Engineer: The target is the plasmid partition protein homolog ParB from Actinomycetes, possibly just one domain of it. The binder is a nanobody of 120 residues, and I number both chains sequentially from the first residue shown.
Target sequence: MSLTLAISNQKGGVGKTTTAVNFARAAVTEGRRTLLIDLDPQGNATMSAAKDTPTPEDVGVADALSERSTETLESVIVPGVWDGLDVAPTPPNEALTSVRNELLTTQTPGVEHRLSEAVAGVADRYDLVLIDCPPSLDHLTLNGLVAADRVAIVTQAKVYSIAGLGRLLQTIVIVRKYYNPQLAVAGVIVNQYEAQTIGARSALEDLEKIEGLTILDPPIPKRAVIADALEAATGLDQWGGKDAAELADLYRQHLDTITKGAIK
Starting binder sequence: EVQLVESGGGLVQPGGSLRLSCAASGFTFRPQNMAWFRQAPGKEREFVAESRRGEPLFYGASVVGRFTMSRDDSKNTVYLQMNSLRAEDTAVYYCAAPADKDNPFRLDYWGQGTLVTVSS

Backbone model:
Amino acid sequence: MSLTLAISNQKGGVGKTTTAVNFARAAVTEGRRTLLIDLDPQGNATMSAAKDTPTPEDVGVADALSERSTETLESVIVPGVWDGLDVAPTPPNEALTSVRNELLTTQTPGVEHRLSEAVAGVADRYDLVLIDCPPSLDHLTLNGLVAADRVAIVTQAKVYSIAGLGRLLQTIVIVRKYYNPQLAVAGVIVNQYEAQTIGARSALEDLEKIEGLTILDPPIPKRAVIADALEAATGLDQWGGKDAAELADLYRQHLDTITKGAIK
Amino acid sequence: EVQLVESGGGLVQPGGSLRLSCAASGFTFRPQNMAWFRQAPGKEREFVAESRRGEPLFYGASVVGRFTMSRDDSKNTVYLQMNSLRAEDTAVYYCAAPADKDNPFRLDYWGQGTLVTVSS
């Protein structure tokens, strides 16, 4: 039926949202009905993927999670920029940050399940649900991981990224132990890869040594066209040119690996 | 037995300062995070500040820039320095900590609170 994939990292600036939006594009071009949930208070996935720019007054994911609101995920979902894509948006306001604090403060049993319960209400409409998790390891990320069947980790091939990966993996162990025993790490996507630097090659080798963790091959290279296409709300497959087409196919291959592969 | 004991509350004039303490005892491990909350009469509990090991300090929007949290791990004590106090800061202030050394997502232990009154 539906597959829910969380896309996560602990460090901002690694291209998590770019990867999530390009996975959404790959999914819809394969004919998958796709929901992209913007669970990051910065709202970047919404700005890239929603058909119409939301205003600060609009409802969004925060309203579907808060006990102070009667909105459902169904009531906040808006059309995305591509046919087959819907978005559960985060408007440019403070509502999702307030929900993060609400979840921490309330401490009632079940606060970790608010997103999964919201997703259950709409899951039969979609083949793929993508959750763009925030870079922080707080109750928003907890809700994203509890709602997910699989998590894809986005990182860079840099020495400092390895420490952040360790913290995220520990968080996933906690989530599996206490909240979502079915959660599986589907793989690690190395983003913004600069193959010509010794540091990047060495860091990739270190990542590949981590037992039990699948590093997707090849890495996603650092290319200006990826950022340019995202800003233009244009799929890489629509951009034109051989390089953009190859990158679009790379995202599709990685998405297929993450969504169709066997997971331990 | 785990106990969290807040102290340092009292009556203070607007614009004044107070320093709250929360002494923790009975833990068999060092908690990964500790947090301050407050609850004004008739209001819902509100997040004030959190110190999580390995992370920057985080503050609620209503207190950022005026309150500073700190820790003394040798005494298992956290502090909340409250400056530029306003009438709206009147509340019972609580500290909280997790029961599980590995799971920071639940704050199971709460102190009895210390009352701060900001009044002319």
How does the starting design sit?

Analyst: Both the poses and the direction of every binding change here are computer predictions; no measurement has confirmed them. In the starting model, the binder lies across target helices that include R100 to T105 and I174 to Y179, and reaches the loop around D138. From its framework, F37 and R45 lie against T105, R45 also hydrogen-bonds to T105's backbone, F47 covers N101 and L104, and E44 forms a salt bridge with R68. In CDR2, R52 hydrogen-bonds to the backbone of L137, E55 to Q10, and F58 rests on R100. In CDR3, D100 hydrogen-bonds to Y178, N103 meets I174, Y178 and Y179, F105 sits among D138, H139, L142, T171 and I174, and L107 contacts L104 and Q107.

Engineer: Start with D102->V. D102 is in CDR3 and only grazes the target's I174. Would the D102->V mutant hurt the binder's grip on the target?

Analyst: Yes, it is predicted to weaken binding, and by a large margin. The model finds no reliable placement for V102, so there are no new contacts to read. Valine removes a negative charge, which may matter, but the light touch on I174 doesn't explain so large a drop. The starting design remains the working design.

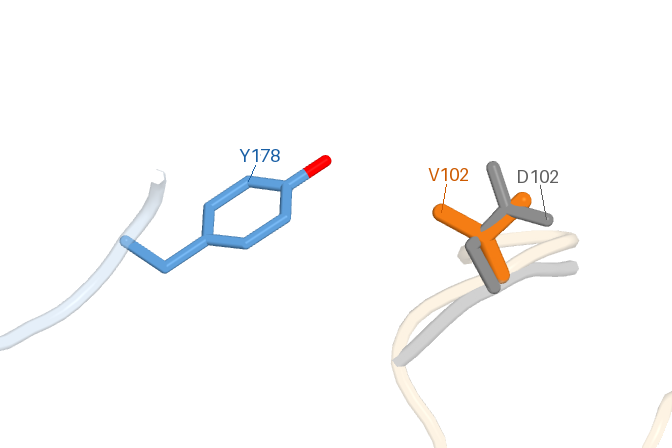
Close-up of D102->V near the target's Y178, with the old side chain in gray, the new one in orange and the target residue in blue. The close-ups each come from a single predicted structure, whose polar contacts are dashed; some don't hold up in repeat predictions, and the text doesn't count them.

Engineer: Now CDR2. E50 brushes the target's L104, and the mutation is E50->H. Verdict on E50->H?

Analyst: Detrimental, by prediction, and strongly so. The modelled complex loses its dependable pose, leaving no contacts for H50. Histidine gives up glutamate's negative charge, a possible cause, though E50 has no charged partner on the target in the model. The working design is unchanged.

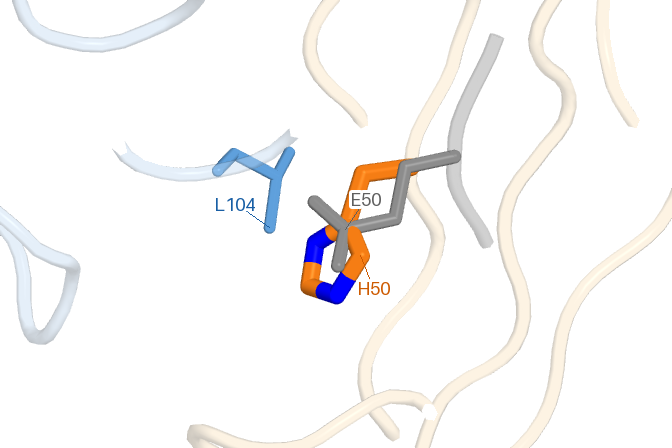
Close-up of E50->H near the target's L104.

Engineer: The next mutant has two mutations, F58->K in CDR2 and R106->T in CDR3. F58 rests on the target's R100, while R106 skims Q107, T108, P109 and Y179. Say whether the pair hurts or helps the binder's binding to the target.

Analyst: It helps, according to the prediction, by a clear step. K58 still lies along R100 despite the like charges, and it gains a salt bridge with the target's D138. T106 merely grazes Y179. Elsewhere, the binder's E55 now rests on S136 and F105 reaches Y179. The new salt bridge is a plausible reason, but the two mutations aren't separated, so neither earns the credit alone. The working design now carries K58 and T106.

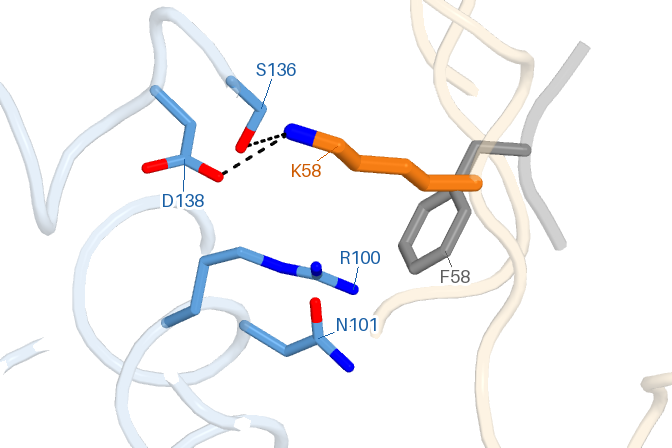
Close-up of F58->K with the target's R100, N101, S136 and D138.

Engineer: Next is R52->L, also in CDR2. In the working design R52 no longer holds its starting hydrogen bond and just skims the target's L137 and H139. Estimate whether R52->L improves, impairs or maintains binding.

Analyst: It likely improves binding, with a clear predicted gain. L52 makes only light contact with L137, and the binder's L107 now settles against Q107. A nonpolar side chain probably suits a leucine neighbor better than a charged one with no partner, though contacts this slight explain only part of the result. L52 joins the working design.

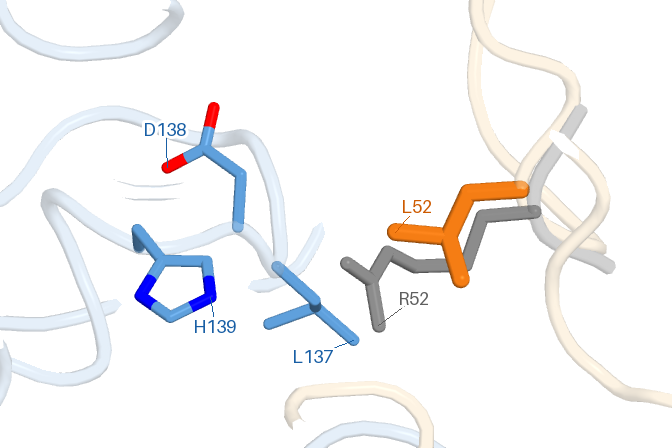
Close-up of R52->L with the target's L137, D138 and H139.

Engineer: Over to CDR1, where Q32 has no steady contact with the target. Would Q32->E hurt the binder's grip?

Analyst: Yes, the prediction is weaker binding, a plain loss rather than a drastic one. E32 comes within light reach of the target's R167, an opposite charge that ought to be welcome. But E55 leaves S136 and K58 leaves R100, and losing those contacts may cost more than the new touch returns. Q32 stays in the working design.

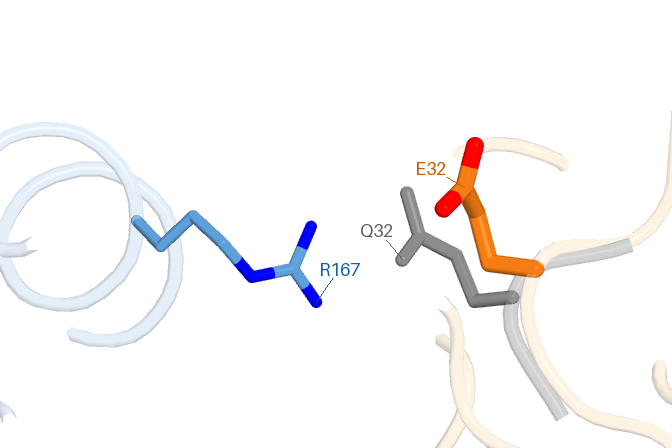
Close-up of Q32->E near the target's R167.

Engineer: Also in CDR1, R30 has no steady target contact. Verdict on R30->I?

Analyst: Neutral, as predicted. I30 doesn't make a steady contact either, so the likely reason is simply that this side chain sits away from the interface. The working design keeps R30.

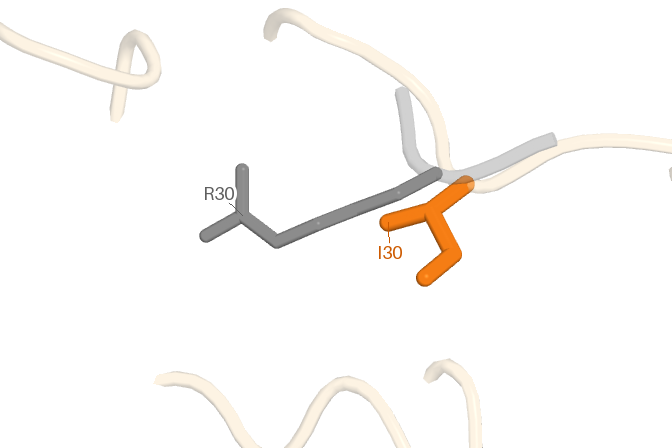
Close-up of R30->I, with no target residue close enough to be drawn.

Engineer: Now a mutant with four mutations: R30->I again, plus K101->P, N103->L and T106->R in CDR3. R30 and K101 have no steady contact, N103 lies against the target's I174 and hydrogen-bonds to Y179, and T106 grazes Q107 and Y179. Does the set hurt or help binding to the target?

Analyst: It helps, with a clear predicted improvement. L103 now nestles against Y178 and Y179, and R106, the starting residue restored, forms a salt bridge with the target's E112. The binder's L52 settles on L137, and F105 reaches L104 and L137. There are costs: K58 loses its salt bridge with D138, though it also moves out of its like-charge contact with R100, and D100 loses its hydrogen bond to Y178. R30->I was neutral alone on this same background, so the gain probably comes from the other three or from the combination. Leucine against the tyrosines and the charge pair with E112 are reasonable candidates, but the set doesn't separate them. All four mutations enter the working design.

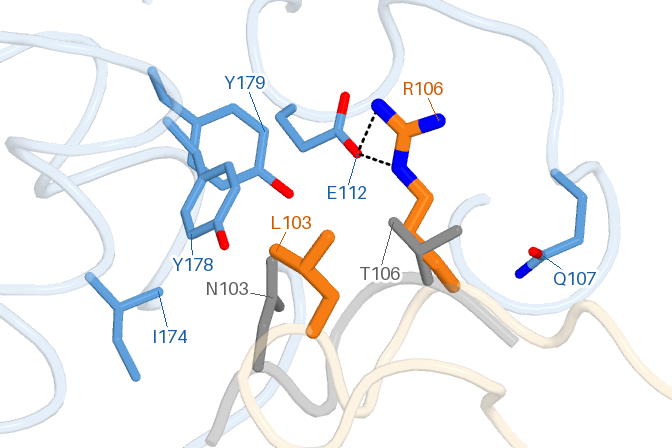
Close-up of N103->L and T106->R with the target's Q107, E112, I174, Y178 and Y179.

Engineer: F105, in the middle of CDR3, now lies against the target's L104, L137, D138 and H139, and its backbone hydrogen-bonds to Q107. Estimate whether F105->W improves, impairs or maintains binding.

Analyst: It likely impairs binding, with a large predicted loss. W105 keeps the backbone bond to Q107, adds one to H139, and shifts its side chain toward H139, L142 and I174. The binder even gains a backbone hydrogen bond from R53 to R167 and a salt bridge from E55 to R167. But K58 returns to its like-charge position near R100, L52 leaves L137, and L107 leaves Q107. Tryptophan's extra bulk probably disturbs the fit, a reminder that new contacts needn't mean stronger predicted binding. F105 stays.

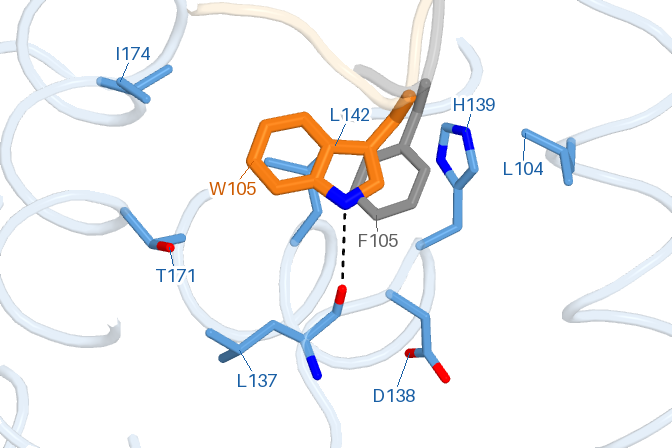
Close-up of F105->W with the target's L104, L137, D138, H139, L142, T171 and I174.

Engineer: L103 rests on the target's Y178 and Y179. Would the L103->F mutant hurt the binder's grip?

Analyst: Yes, much weaker binding is predicted. The binder no longer has a trustworthy position in the model, so F103's contacts can't be described. An aromatic ring beside two tyrosines sounds attractive, but phenylalanine is larger than leucine and may not fit the space. The working design keeps L103.

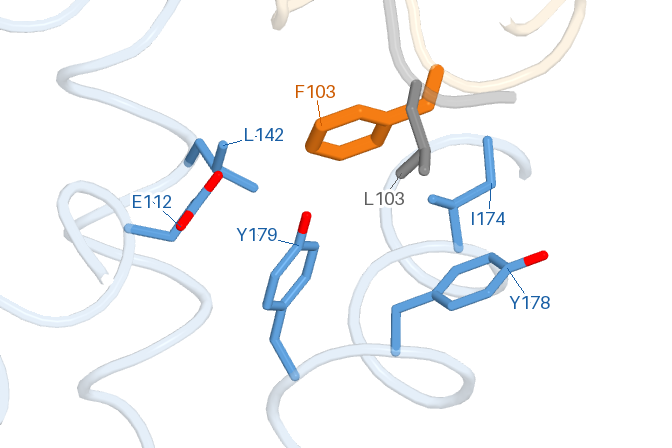
Close-up of L103->F with the target's E112, L142, I174, Y178 and Y179.

Engineer: Back to E50, which now lies firmly against the target's L104. Verdict on E50->R?

Analyst: Detrimental, with another large predicted loss. R50 leaves the model without a settled pose. Like histidine before it, arginine removes the negative charge, and here it reverses it. That fits both results, but with no charged target partner seen for E50, it remains tentative. E50 stays.

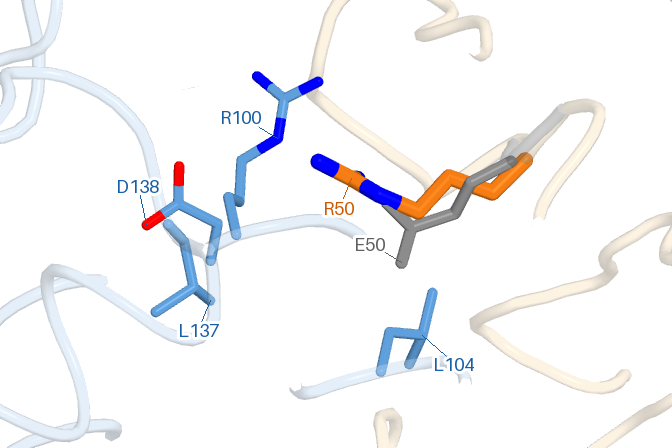
Close-up of E50->R, laid onto the earlier design's pose, with the target's R100, L104, L137 and D138.

Engineer: D100 in CDR3 has lost its starting hydrogen bond and just brushes the target's Y178. Say whether D100->S hurts or helps binding.

Analyst: It helps, with a clear predicted gain. S100 has no steady target contact at all, so the contacts don't explain the improvement. Perhaps a smaller, uncharged residue is simply easier to accommodate here. S100 joins the working design.

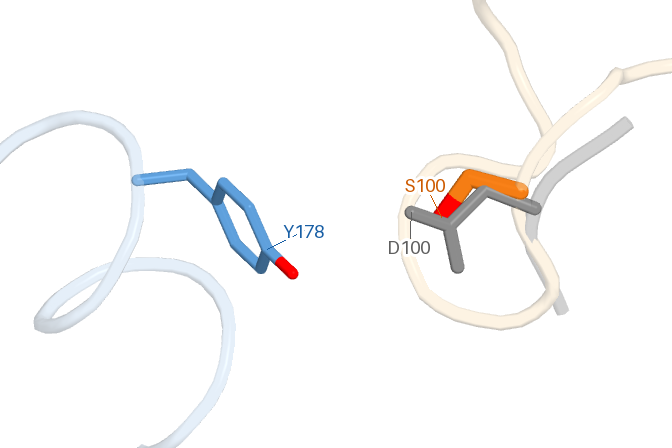
Close-up of D100->S near the target's Y178.

Engineer: The next mutant combines Y59->E in CDR2 with D102->K, L103->F and R106->N in CDR3. Y59 grazes the target's N101. D102 now contacts I174 and Y178, with a hydrogen bond to Y178 and a salt bridge to K177. L103 lies on Y178 and Y179, and R106 pairs with E112. Does the set improve, impair or maintain binding?

Analyst: It likely impairs binding, severely by prediction. None of the four new residues has a dependable modelled position. L103->F was already very costly alone, shortly before D100->S, so it could account for much of this. Losing the charge pairs at 102 and 106 may add to it, but the shares can't be divided. The working design is unchanged.

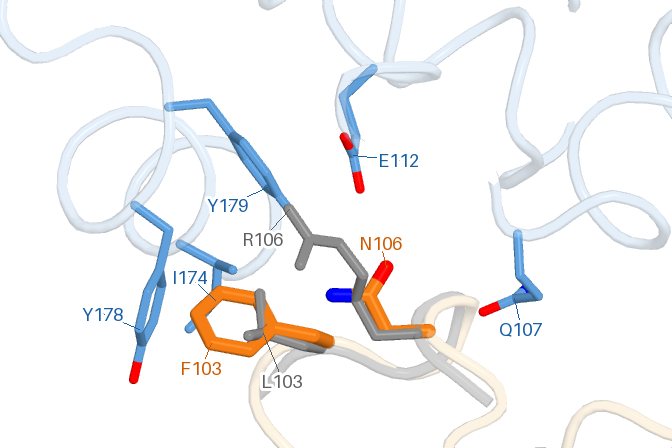
Close-up of R106->N and L103->F, laid onto the earlier design's pose, with the target's Q107, E112, I174, Y178 and Y179.

Engineer: L107, late in CDR3, sits against the target's L104 and Q107, and its backbone hydrogen-bonds to Q107. Would L107->R hurt the grip?

Analyst: Yes, a large loss is predicted. The model gives R107 no reliable placement. A long, charged side chain is probably a poor replacement for leucine beside L104. L107 stays.

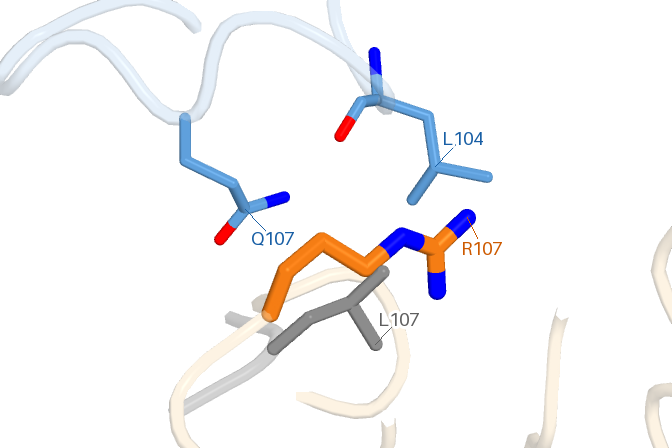
Close-up of L107->R, laid onto the earlier design's pose, with the target's L104 and Q107.

Engineer: Now F105->Y together with L107->P. F105 still covers the target's L104, L137, D138 and H139, and both residues hydrogen-bond to Q107 through their backbones. Verdict on the pair?

Analyst: Detrimental, and heavily so in the prediction. Neither new residue can be placed with confidence. Tyrosine adds a polar group and proline is smaller and stiffer than leucine, so either could upset this contact; the pair doesn't say which does. The working design keeps F105 and L107.

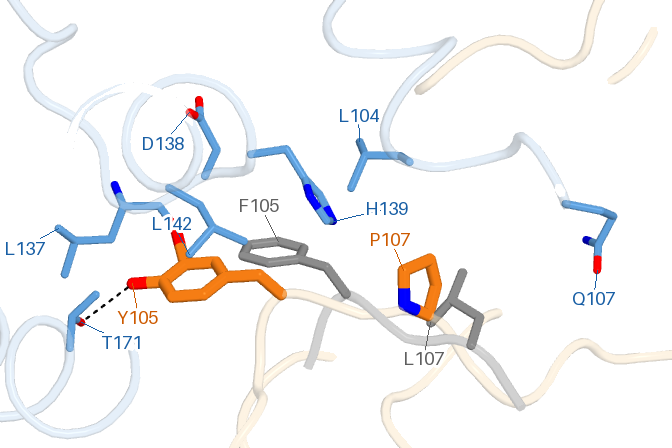
Close-up of F105->Y and L107->P with the target's L104, Q107, L137, D138, H139, L142 and T171.

Engineer: Another set of four: N33->D in CDR1, G54->F and E55->M in CDR2, and F105->Y again. N33 has no steady contact, and G54 brushes the target's R167. E55 lies on S136 and L137 and hydrogen-bonds to L137's backbone. F105 is as before. Does this mutant hurt or help binding?

Analyst: It hurts, with a large predicted loss and no settled pose for any of the new side chains. Methionine can't replace glutamate's charge or its hydrogen bond, which may contribute, but the four effects can't be separated. The working design stands.

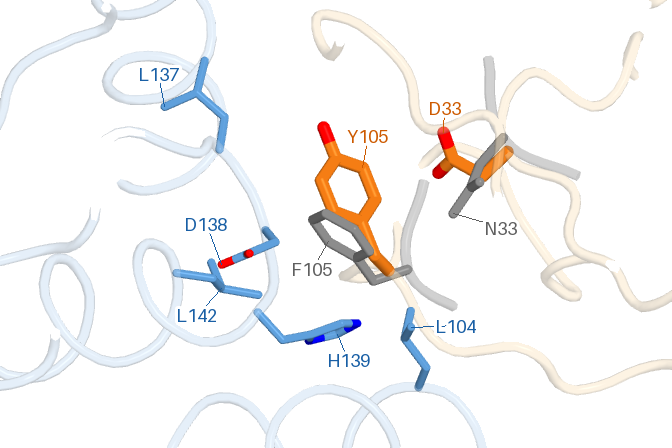
Close-up of F105->Y and N33->D with the target's L104, L137, D138, H139 and L142.

Engineer: So which design is the overall best?

Analyst: The one reached with D100->S. Against the start it carries R30->I, R52->L, F58->K, D100->S, K101->P and N103->L, with R106 back to its original identity. It is predicted to bind far better than the starting design.
Final binder sequence: EVQLVESGGGLVQPGGSLRLSCAASGFTFIPQNMAWFRQAPGKEREFVAESLRGEPLKYGASVVGRFTMSRDDSKNTVYLQMNSLRAEDTAVYYCAAPASPDLPFRLDYWGQGTLVTVSS

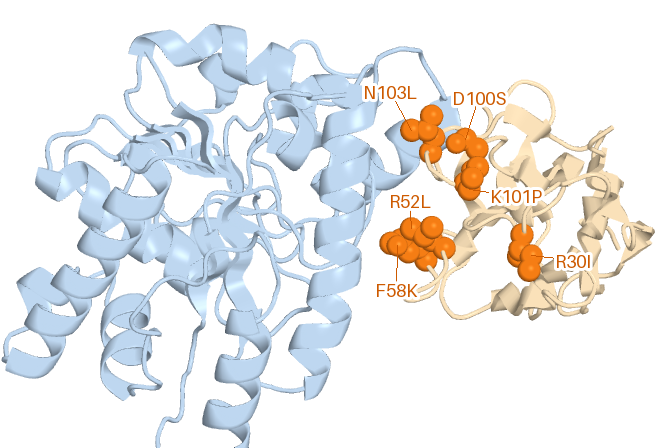
The whole final complex, with the target in pale blue, the binder in pale orange, and the side chains that differ from the start as orange spheres.

Engineer: What does this target want from a binder?

Analyst: The predictions favor a nonpolar CDR3 core. Position 105 wants phenylalanine against L104, L137 and H139: tryptophan alone is predicted to be far worse, and tyrosine fails in both sets that include it, though it is never tried alone. Position 107 wants leucine beside L104 and Q107, and arginine should be avoided. Position 103 suits leucine against Y178 and Y179. Phenylalanine there is costly alone, while leucine's advantage over asparagine comes from a set.

Charge matters around that core. Keep aspartate at 102, where the final model pairs it with K177, and glutamate at 50, where both replacements fail for reasons the contacts leave open. Arginine at 106 can pair with E112, but threonine also appears in a mutant with a predicted gain, so that preference is less certain.

In CDR2, leucine at 52 is favored over arginine near L137. Lysine at 58 arrives in a favorable pair and ends up against R100, without its earlier salt bridge. E55 is worth keeping for its contacts with S136 and L137, though its replacement is tested only in a set. At the edges, serine is favored over aspartate at 100, glutamine over glutamate at 32, and position 30 tolerates isoleucine. The framework contacts from F37, E44, R45 and F47 appear in both the starting and final models, but no mutation tests them.